# Side-chain swaps in a nanobody against UPF0235 protein MICA_1917

Target, MICA_1917 from Micavibrio aeruginosavorus: MARNNDLNGAVLHIRLSPGASSDGFRGWMTDEQGRDVLKISVTAIAENGKANEALIKLLSKTLKHPKTAIEIRSGHTDRNKVLYFDGLAADTLASRLPR

Starting nanobody: QVQLQESGGGLVQAGGSLRLSCAASGRINSIDSSGWYRQAPGKERELVATITNAGYTNYADSVRGRFTIARDNAKNTVYLQMNSLNPEDTAVYYCNADVWSPSTGIFQTYWGQGTQVTVSS

Predicted starting complex, target first:
Amino acid sequence: MARNNDLNGAVLHIRLSPGASSDGFRGWMTDEQGRDVLKISVTAIAENGKANEALIKLLSKTLKHPKTAIEIRSGHTDRNKVLYFDGLAADTLASRLPR
Amino acid sequence: QVQLQESGGGLVQAGGSLRLSCAASGRINSIDSSGWYRQAPGKERELVATITNAGYTNYADSVRGRFTIARDNAKNTVYLQMNSLNPEDTAVYYCNADVWSPSTGIFQTYWGQGTQVTVSS
């Protein structure tokens, strides 16, 4: 039987474009290291954490996953961000993302 | 499938040192990052240290200068050298690793079972 800490999570690499005309998912790109990166736009500007908050809200709604279980692991002030989704399996995350 | 096994925990007096190891086994294509977390009784799990595949490290403020994370890629093992331990460092220490999942294009996080570190005054 799985223990509580066996509820593994998943990591998503994203590139955020703040100050866009609409919120949305803009497809996938490949970074210099060959990793898939999801491009995401939010209307919120990159000030006082507003863009980060909008990003988490968009992902929470899209993935049906609590905002408190979505963590920005790195890139708080960078367009390129690494997000961790506590308690969300990678195949479930992949299935809920727009193509 | 990937499994992580921590070792090296135990009882140590304040001011002492311990070295934790986290050995990864199973099907490991690539690891994006590895980390150490800890959870004391009645507290939430907290980040201690992380190391990326490029070698960049990050530390919690409470351990910076005392703890060192290191990786041995040949052994698929990540270490945490803990120096100048104090009773506030008492916790269960967990390692994790973000392992590439080719079927999803996303990194799957795996957690170890944890190893107890107890620092007596």

The target site spanned strands bearing Gly9 to His13, Trp28, Arg35, Arg73 and Tyr84 to Asp86, nearby loops, and a helix bearing Ala90 to Ala94. Nanobody numbering is sequential along the chain.

All structures and binding effects were computed, not measured, and may be mistaken. Each variant was made from and compared with the template, the best design so far.

## Phenylalanine 107 to histidine, tyrosine 110 to phenylalanine

The starting nanobody had no reliable pose, so neither CDR3 residue had known contacts. The variant's predicted affinity decreased. It also lacked a reliable pose, leaving the drop unexplained.

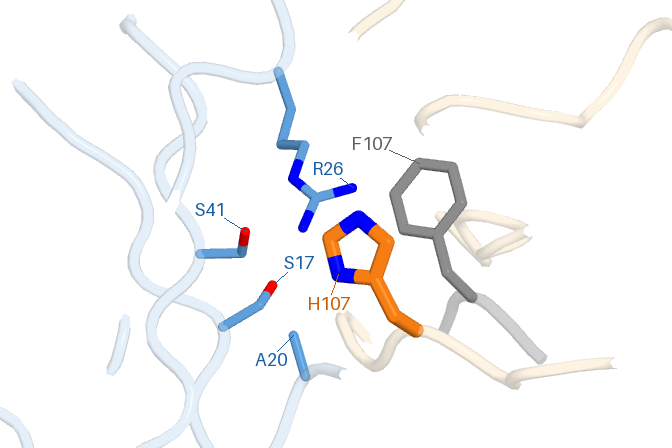
Phenylalanine 107 to histidine, with the old binder overlaid on the new pose, the old side chain gray, the new orange, and target Ser17, Ala20, Arg26 and Ser41 blue. In every panel, a dashed line is a polar contact in that particular model; the discussion ignores those that don't recur across predictions.

## Aspartate 98 to glutamate, isoleucine 106 to leucine

Neither CDR3 residue had a known partner. These conservative swaps were predicted to make a looser binder. Again, no pose emerged to show why.

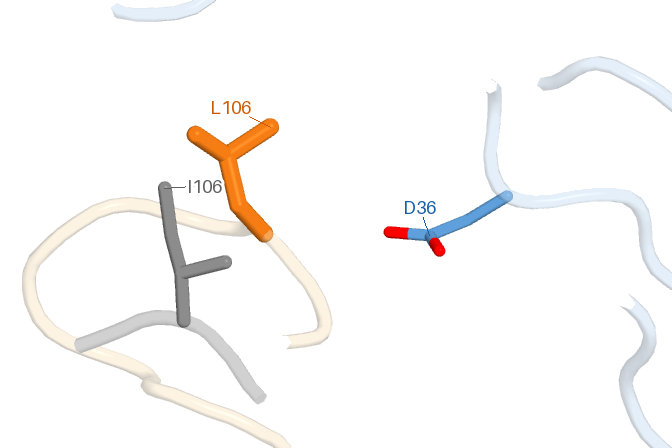
Isoleucine 106 to leucine near target Asp36, with the old binder overlaid on the new pose.

## Glycine 105 to arginine

Gly105, in CDR3, had no assignable contacts. Once swapped, the binder was expected to grip far more tightly, and it became the template. A defined pose appeared, with Arg105 lying against target Trp28 and forming a salt bridge with target Asp36. Charge pairing and a less flexible loop may both have helped.

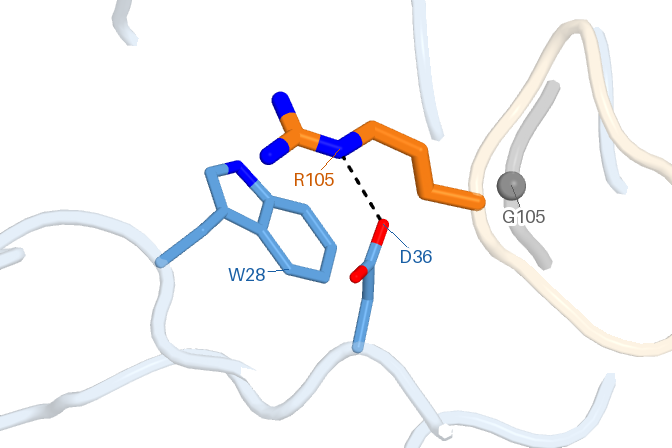
Glycine 105 to arginine, with target Trp28 and Asp36.

## Serine 101 to aspartate, isoleucine 106 to leucine, threonine 109 to tyrosine

Ser101 had no steady partner, while Ile106 nestled against target Leu12, Ala90, Leu93 and Ala94. Thr109 touched target Tyr84 and hydrogen-bonded backbone to backbone with target Gly9. Following these CDR3 swaps, predicted binding was far weaker. The pose became uncertain, and no single swap could be blamed.

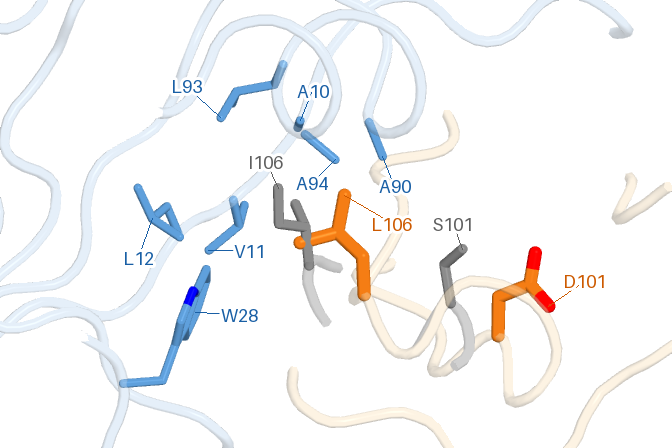
Isoleucine 106 to leucine and serine 101 to aspartate, overlaid on the earlier pose with target Leu12, Ala90 and Leu93.

## Aspartate 32 to tyrosine, isoleucine 106 to tyrosine, tyrosine 110 to histidine

Asp32, in CDR1, hydrogen-bonded to target His13 and paired with target Arg35. Ile106 occupied its hydrophobic patch, and Tyr110 had no steady contact. Predicted affinity fell sharply. No reliable pose remained, possibly because a salt bridge was removed or the patch was crowded.

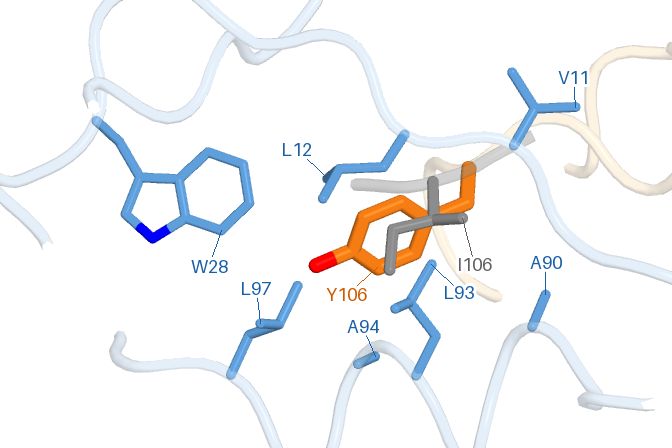
Isoleucine 106 to tyrosine, with target Leu12, Leu93 and Ala94.

## Isoleucine 106 to leucine, phenylalanine 107 to tyrosine

Beside Ile106, Phe107 rested on target His13 and paired its backbone with target Val11. These swaps made a tighter binder in the prediction, and the variant became the template. Tyr107 kept both contacts, and Leu106 held the target helix but left Leu12. Binder Arg105 stopped packing against target Trp28 and Asp36. The contacts did not explain the gain.

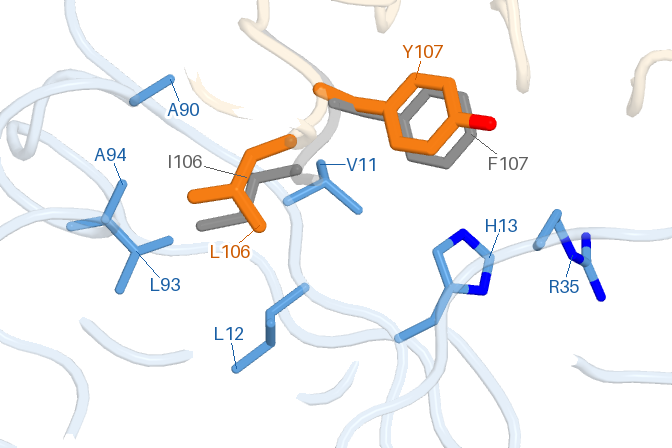
Isoleucine 106 to leucine and phenylalanine 107 to tyrosine, with target Val11, His13 and Leu93.

## Threonine 109 to tyrosine

Thr109 still lay against target Gly9 and Tyr84. With this swap alone, the expected grip was far looser. The pose became unreliable, suggesting that this template did not readily accommodate the ring.

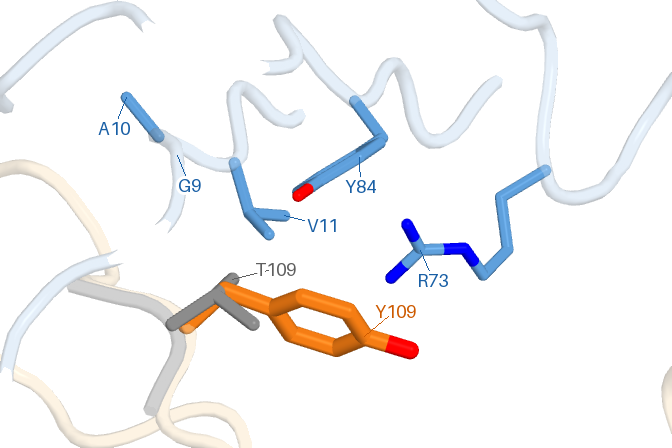
Threonine 109 to tyrosine, with target Gly9, Val11 and Tyr84.

## Aspartate 98 to tyrosine

Asp98 touched target Val11 and formed a salt bridge with target Arg73. Following the swap, the binder was predicted to bind much less tightly. No dependable pose remained. A bulky, neutral ring probably suited this spot beside an arginine less than a small acid did.

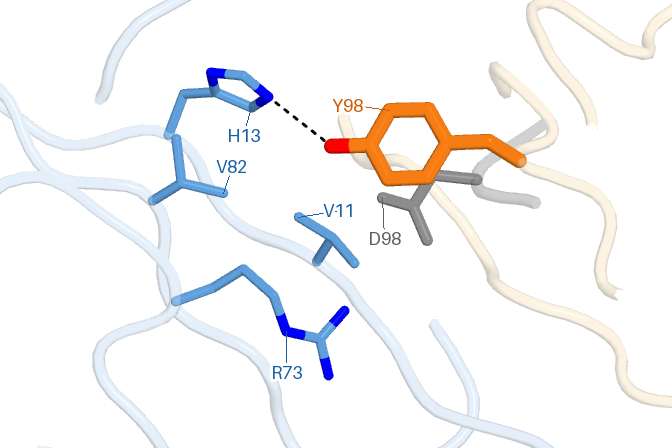
Aspartate 98 to tyrosine, with target Val11 and Arg73.

## Asparagine 96 to threonine, leucine 106 to methionine, tyrosine 107 to lysine

Asn96, in CDR3, grazed target Arg73, Leu106 lay on the target helix, and Tyr107 touched target Val11 and His13. Computed affinity decreased greatly. Thr96 had no steady contact, and Met106 reached target Leu12. Lys107 kept the backbone bond but brought positive charge near target Arg35, while binder Asp32 lost its bond to target His13. Repulsion may have contributed.

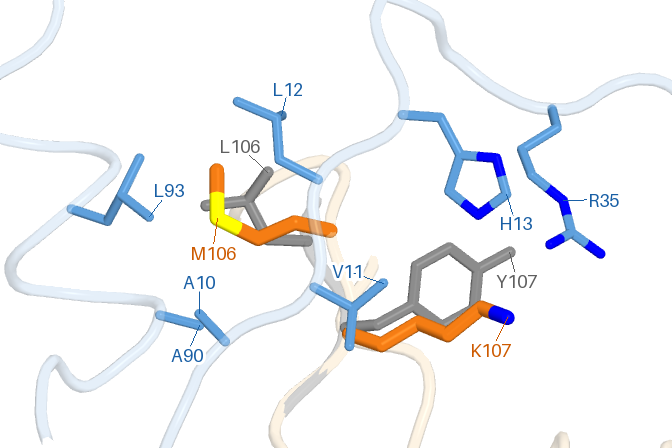
Leucine 106 to methionine and tyrosine 107 to lysine, with target Leu12, His13 and Arg35.

## Aspartate 98 to tyrosine, threonine 109 to tyrosine

Asp98 paired with target Arg73, and Thr109 with the backbone of target Gly9. Together, the swaps were predicted to make a far looser binder. The pose shifted, and Tyr109 reached target Met1 and Ala2. The salt bridges from binder positions 98 and 32 both vanished, probably outweighing the added packing.

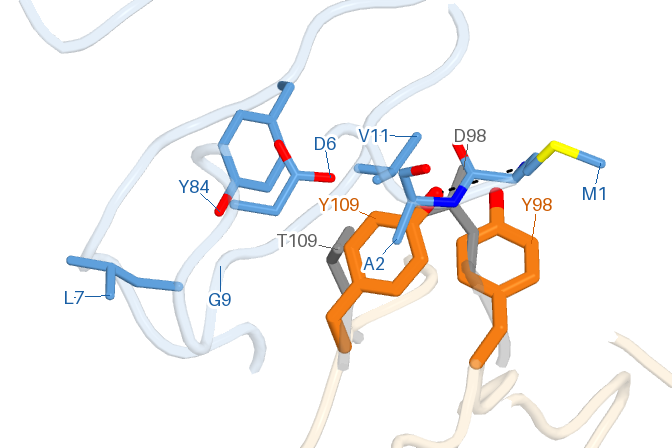
Aspartate 98 and threonine 109 to tyrosine, with target Met1, Ala2, Val11 and Tyr84.

## Aspartate 98 to phenylalanine, threonine 104 to serine

Asp98 held its salt bridge, and Thr104, in CDR3, touched target Ala90, Asp91 and Ala94. Once both were swapped, the modelled grip was far weaker. The pose was uncertain. Another ring at position 98 was the likelier cause, though not isolated here.

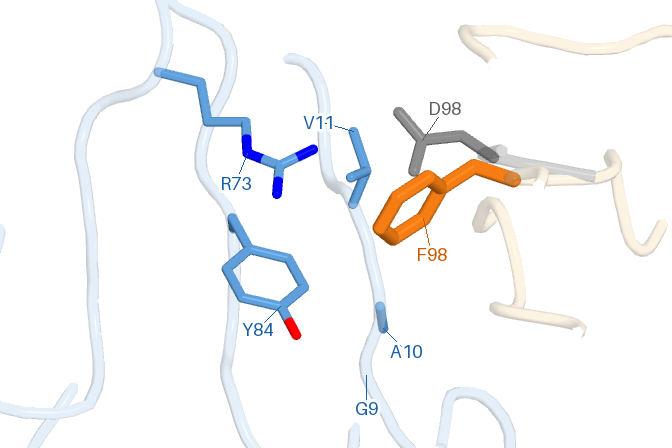
Aspartate 98 to phenylalanine, with target Val11, Arg73 and Tyr84.

## Aspartate 32 to arginine

Asp32 engaged target His13 and Arg35. Following this charge reversal, predicted binding was much weaker. Arg32 lost the hydrogen bond and lay against target Arg35, so repulsion probably replaced attraction.

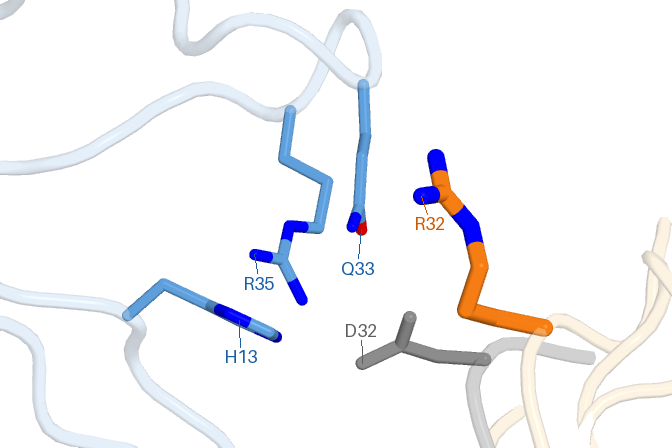
Aspartate 32 to arginine, with target His13, Gln33 and Arg35.

## Threonine 52 to aspartate, threonine 104 to serine, threonine 109 to tyrosine

Thr52, in CDR2, had no steady contact. Thr104 rested on the target helix, and Thr109 on target Gly9 and Tyr84. Predicted affinity increased, and this variant became the template.

Asp52 brushed target Gln33 and Arg35, and Ser104 gained a backbone hydrogen bond to target Asp91. Tyr109 kept the Gly9 bond, spread over target Asn8 to Val11 and Tyr84, and hydrogen-bonded to target Leu7 and Asp86. Binder Asn96 and Asp98 replaced Trp111 in bonding to target Tyr84. Since Tyr109 had fared badly alone, the gain apparently depended on its companion swaps.

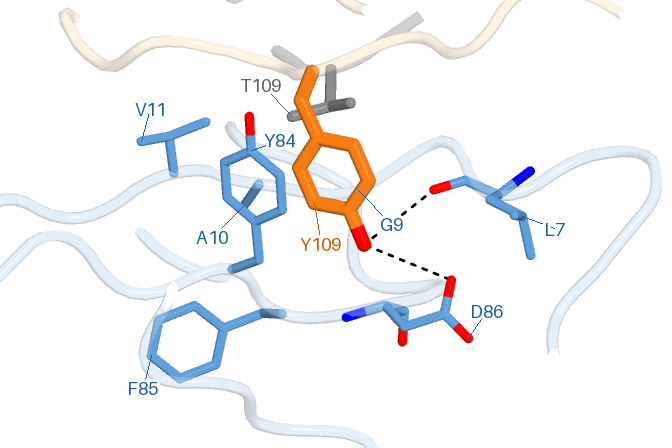
Threonine 109 to tyrosine, with target Leu7, Val11, Tyr84 and Asp86.

## Asparagine 29 to glycine, serine 101 to aspartate, tyrosine 110 to methionine

Asn29, in CDR1, had no steady partner. Ser101 skimmed target Ala90 and Asp91, and Tyr110 leaned on target Asn8. The swaps made a far looser binder in the prediction. The pose became unreliable, perhaps partly because Asp101 put an acid near target Asp91.

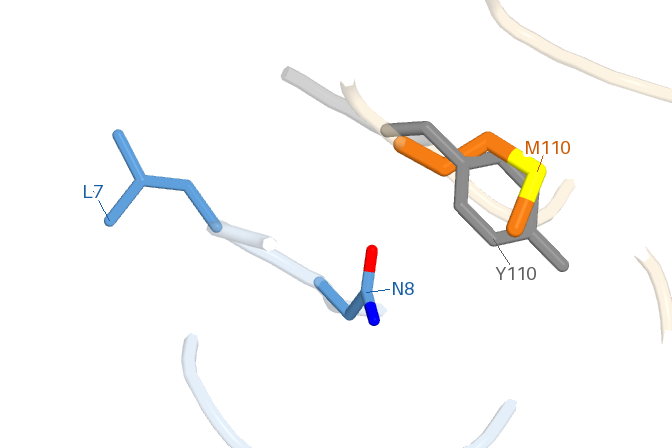
Tyrosine 110 to methionine, with target Leu7 and Asn8.

## Tyrosine 110 to methionine

Tyr110 touched only target Asn8. Once it was swapped, the binder was expected to grip far more loosely. Met110 only grazed that residue, and binder Asn96 and Asp98 lost their bonds to target Tyr84. The tyrosine may have braced the surrounding interface.

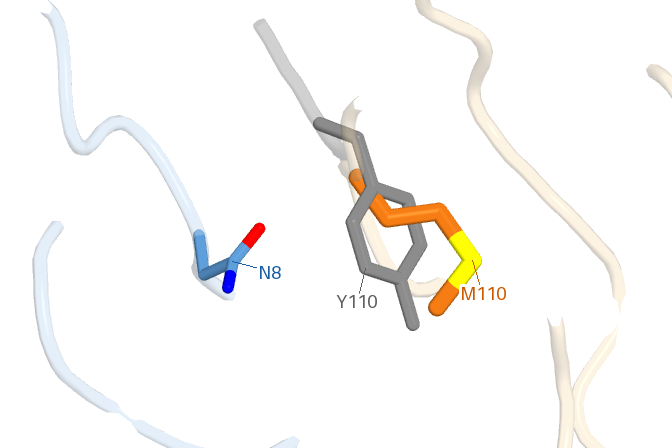
Tyrosine 110 to methionine, with target Asn8.

## Tryptophan 100 to leucine, tyrosine 107 to serine, tyrosine 109 to glutamine

Trp100, in CDR3, had no steady contact, Tyr107 lay on target Val11, and Tyr109 reached from target Leu7 to Asp86. Following these swaps, predicted binding was far weaker. Leu100 found no partner. Ser107 and Gln109 kept the backbone pairing but shed most packing, and binder Asn96 and Asp98 again released target Tyr84. Backbone bonds alone seemed insufficient.

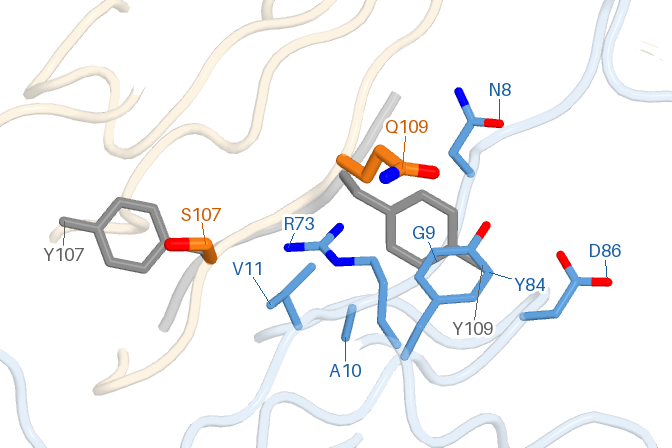
Tyrosine 107 to serine and tyrosine 109 to glutamine, with target Val11, Tyr84 and Asp86.

## Serine 33 to aspartate, serine 103 to asparagine, glutamine 108 to phenylalanine

Ser33, in CDR1, had no steady contact. In CDR3, Ser103 hydrogen-bonded to target Asp91, and Gln108 to the backbones of target Gly9 and Ala90. Predicted affinity dropped steeply. No reliable pose remained, possibly in part because phenylalanine's side chain cannot form glutamine's hydrogen bonds.

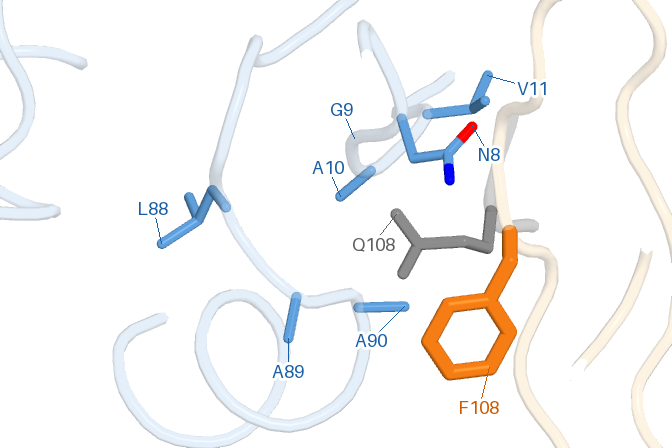
Glutamine 108 to phenylalanine, overlaid on the earlier pose with target Gly9 and Ala90.

## The design and its interface

The best design carried Asp52, Ser104, Arg105, Leu106, Tyr107 and Tyr109. It was predicted to bind far better than the start, with moderate confidence in its interface.

Its sequence: QVQLQESGGGLVQAGGSLRLSCAASGRINSIDSSGWYRQAPGKERELVATIDNAGYTNYADSVRGRFTIARDNAKNTVYLQMNSLNPEDTAVYYCNADVWSPSSRLYQYYWGQGTQVTVSS

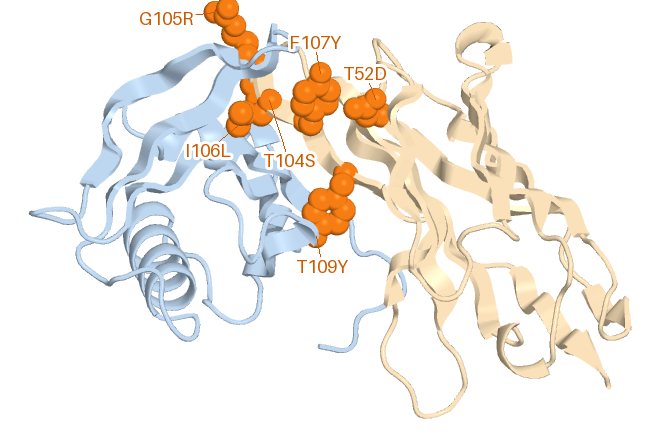
The whole complex, with the target pale blue, the binder pale orange and side chains differing from the start as orange spheres.

The predictions favored a CDR3 whose backbone at 107 and 109 paired with target Val11 and Gly9. Around it, they favored an aliphatic residue at 106 against target Leu93 and Ala94, tyrosines at 107 and 110, and tyrosine at 109 only alongside Asp52 and Ser104. Arg105 brought the first defined pose, though it had no steady contact in the end.

Polar support came from binder Asp32 facing target Arg35, Asn96 and Asp98 bonding to target Tyr84, serines 103 and 104 beside target Asp91, and Gln108 bridging target Gly9 and Ala90. The predictions disfavored positive charge near target Arg35, rings at binder position 98 and methionine at 110. Less certainly, they argued against an acid at 101 or smaller side chains at 107 and 109 together.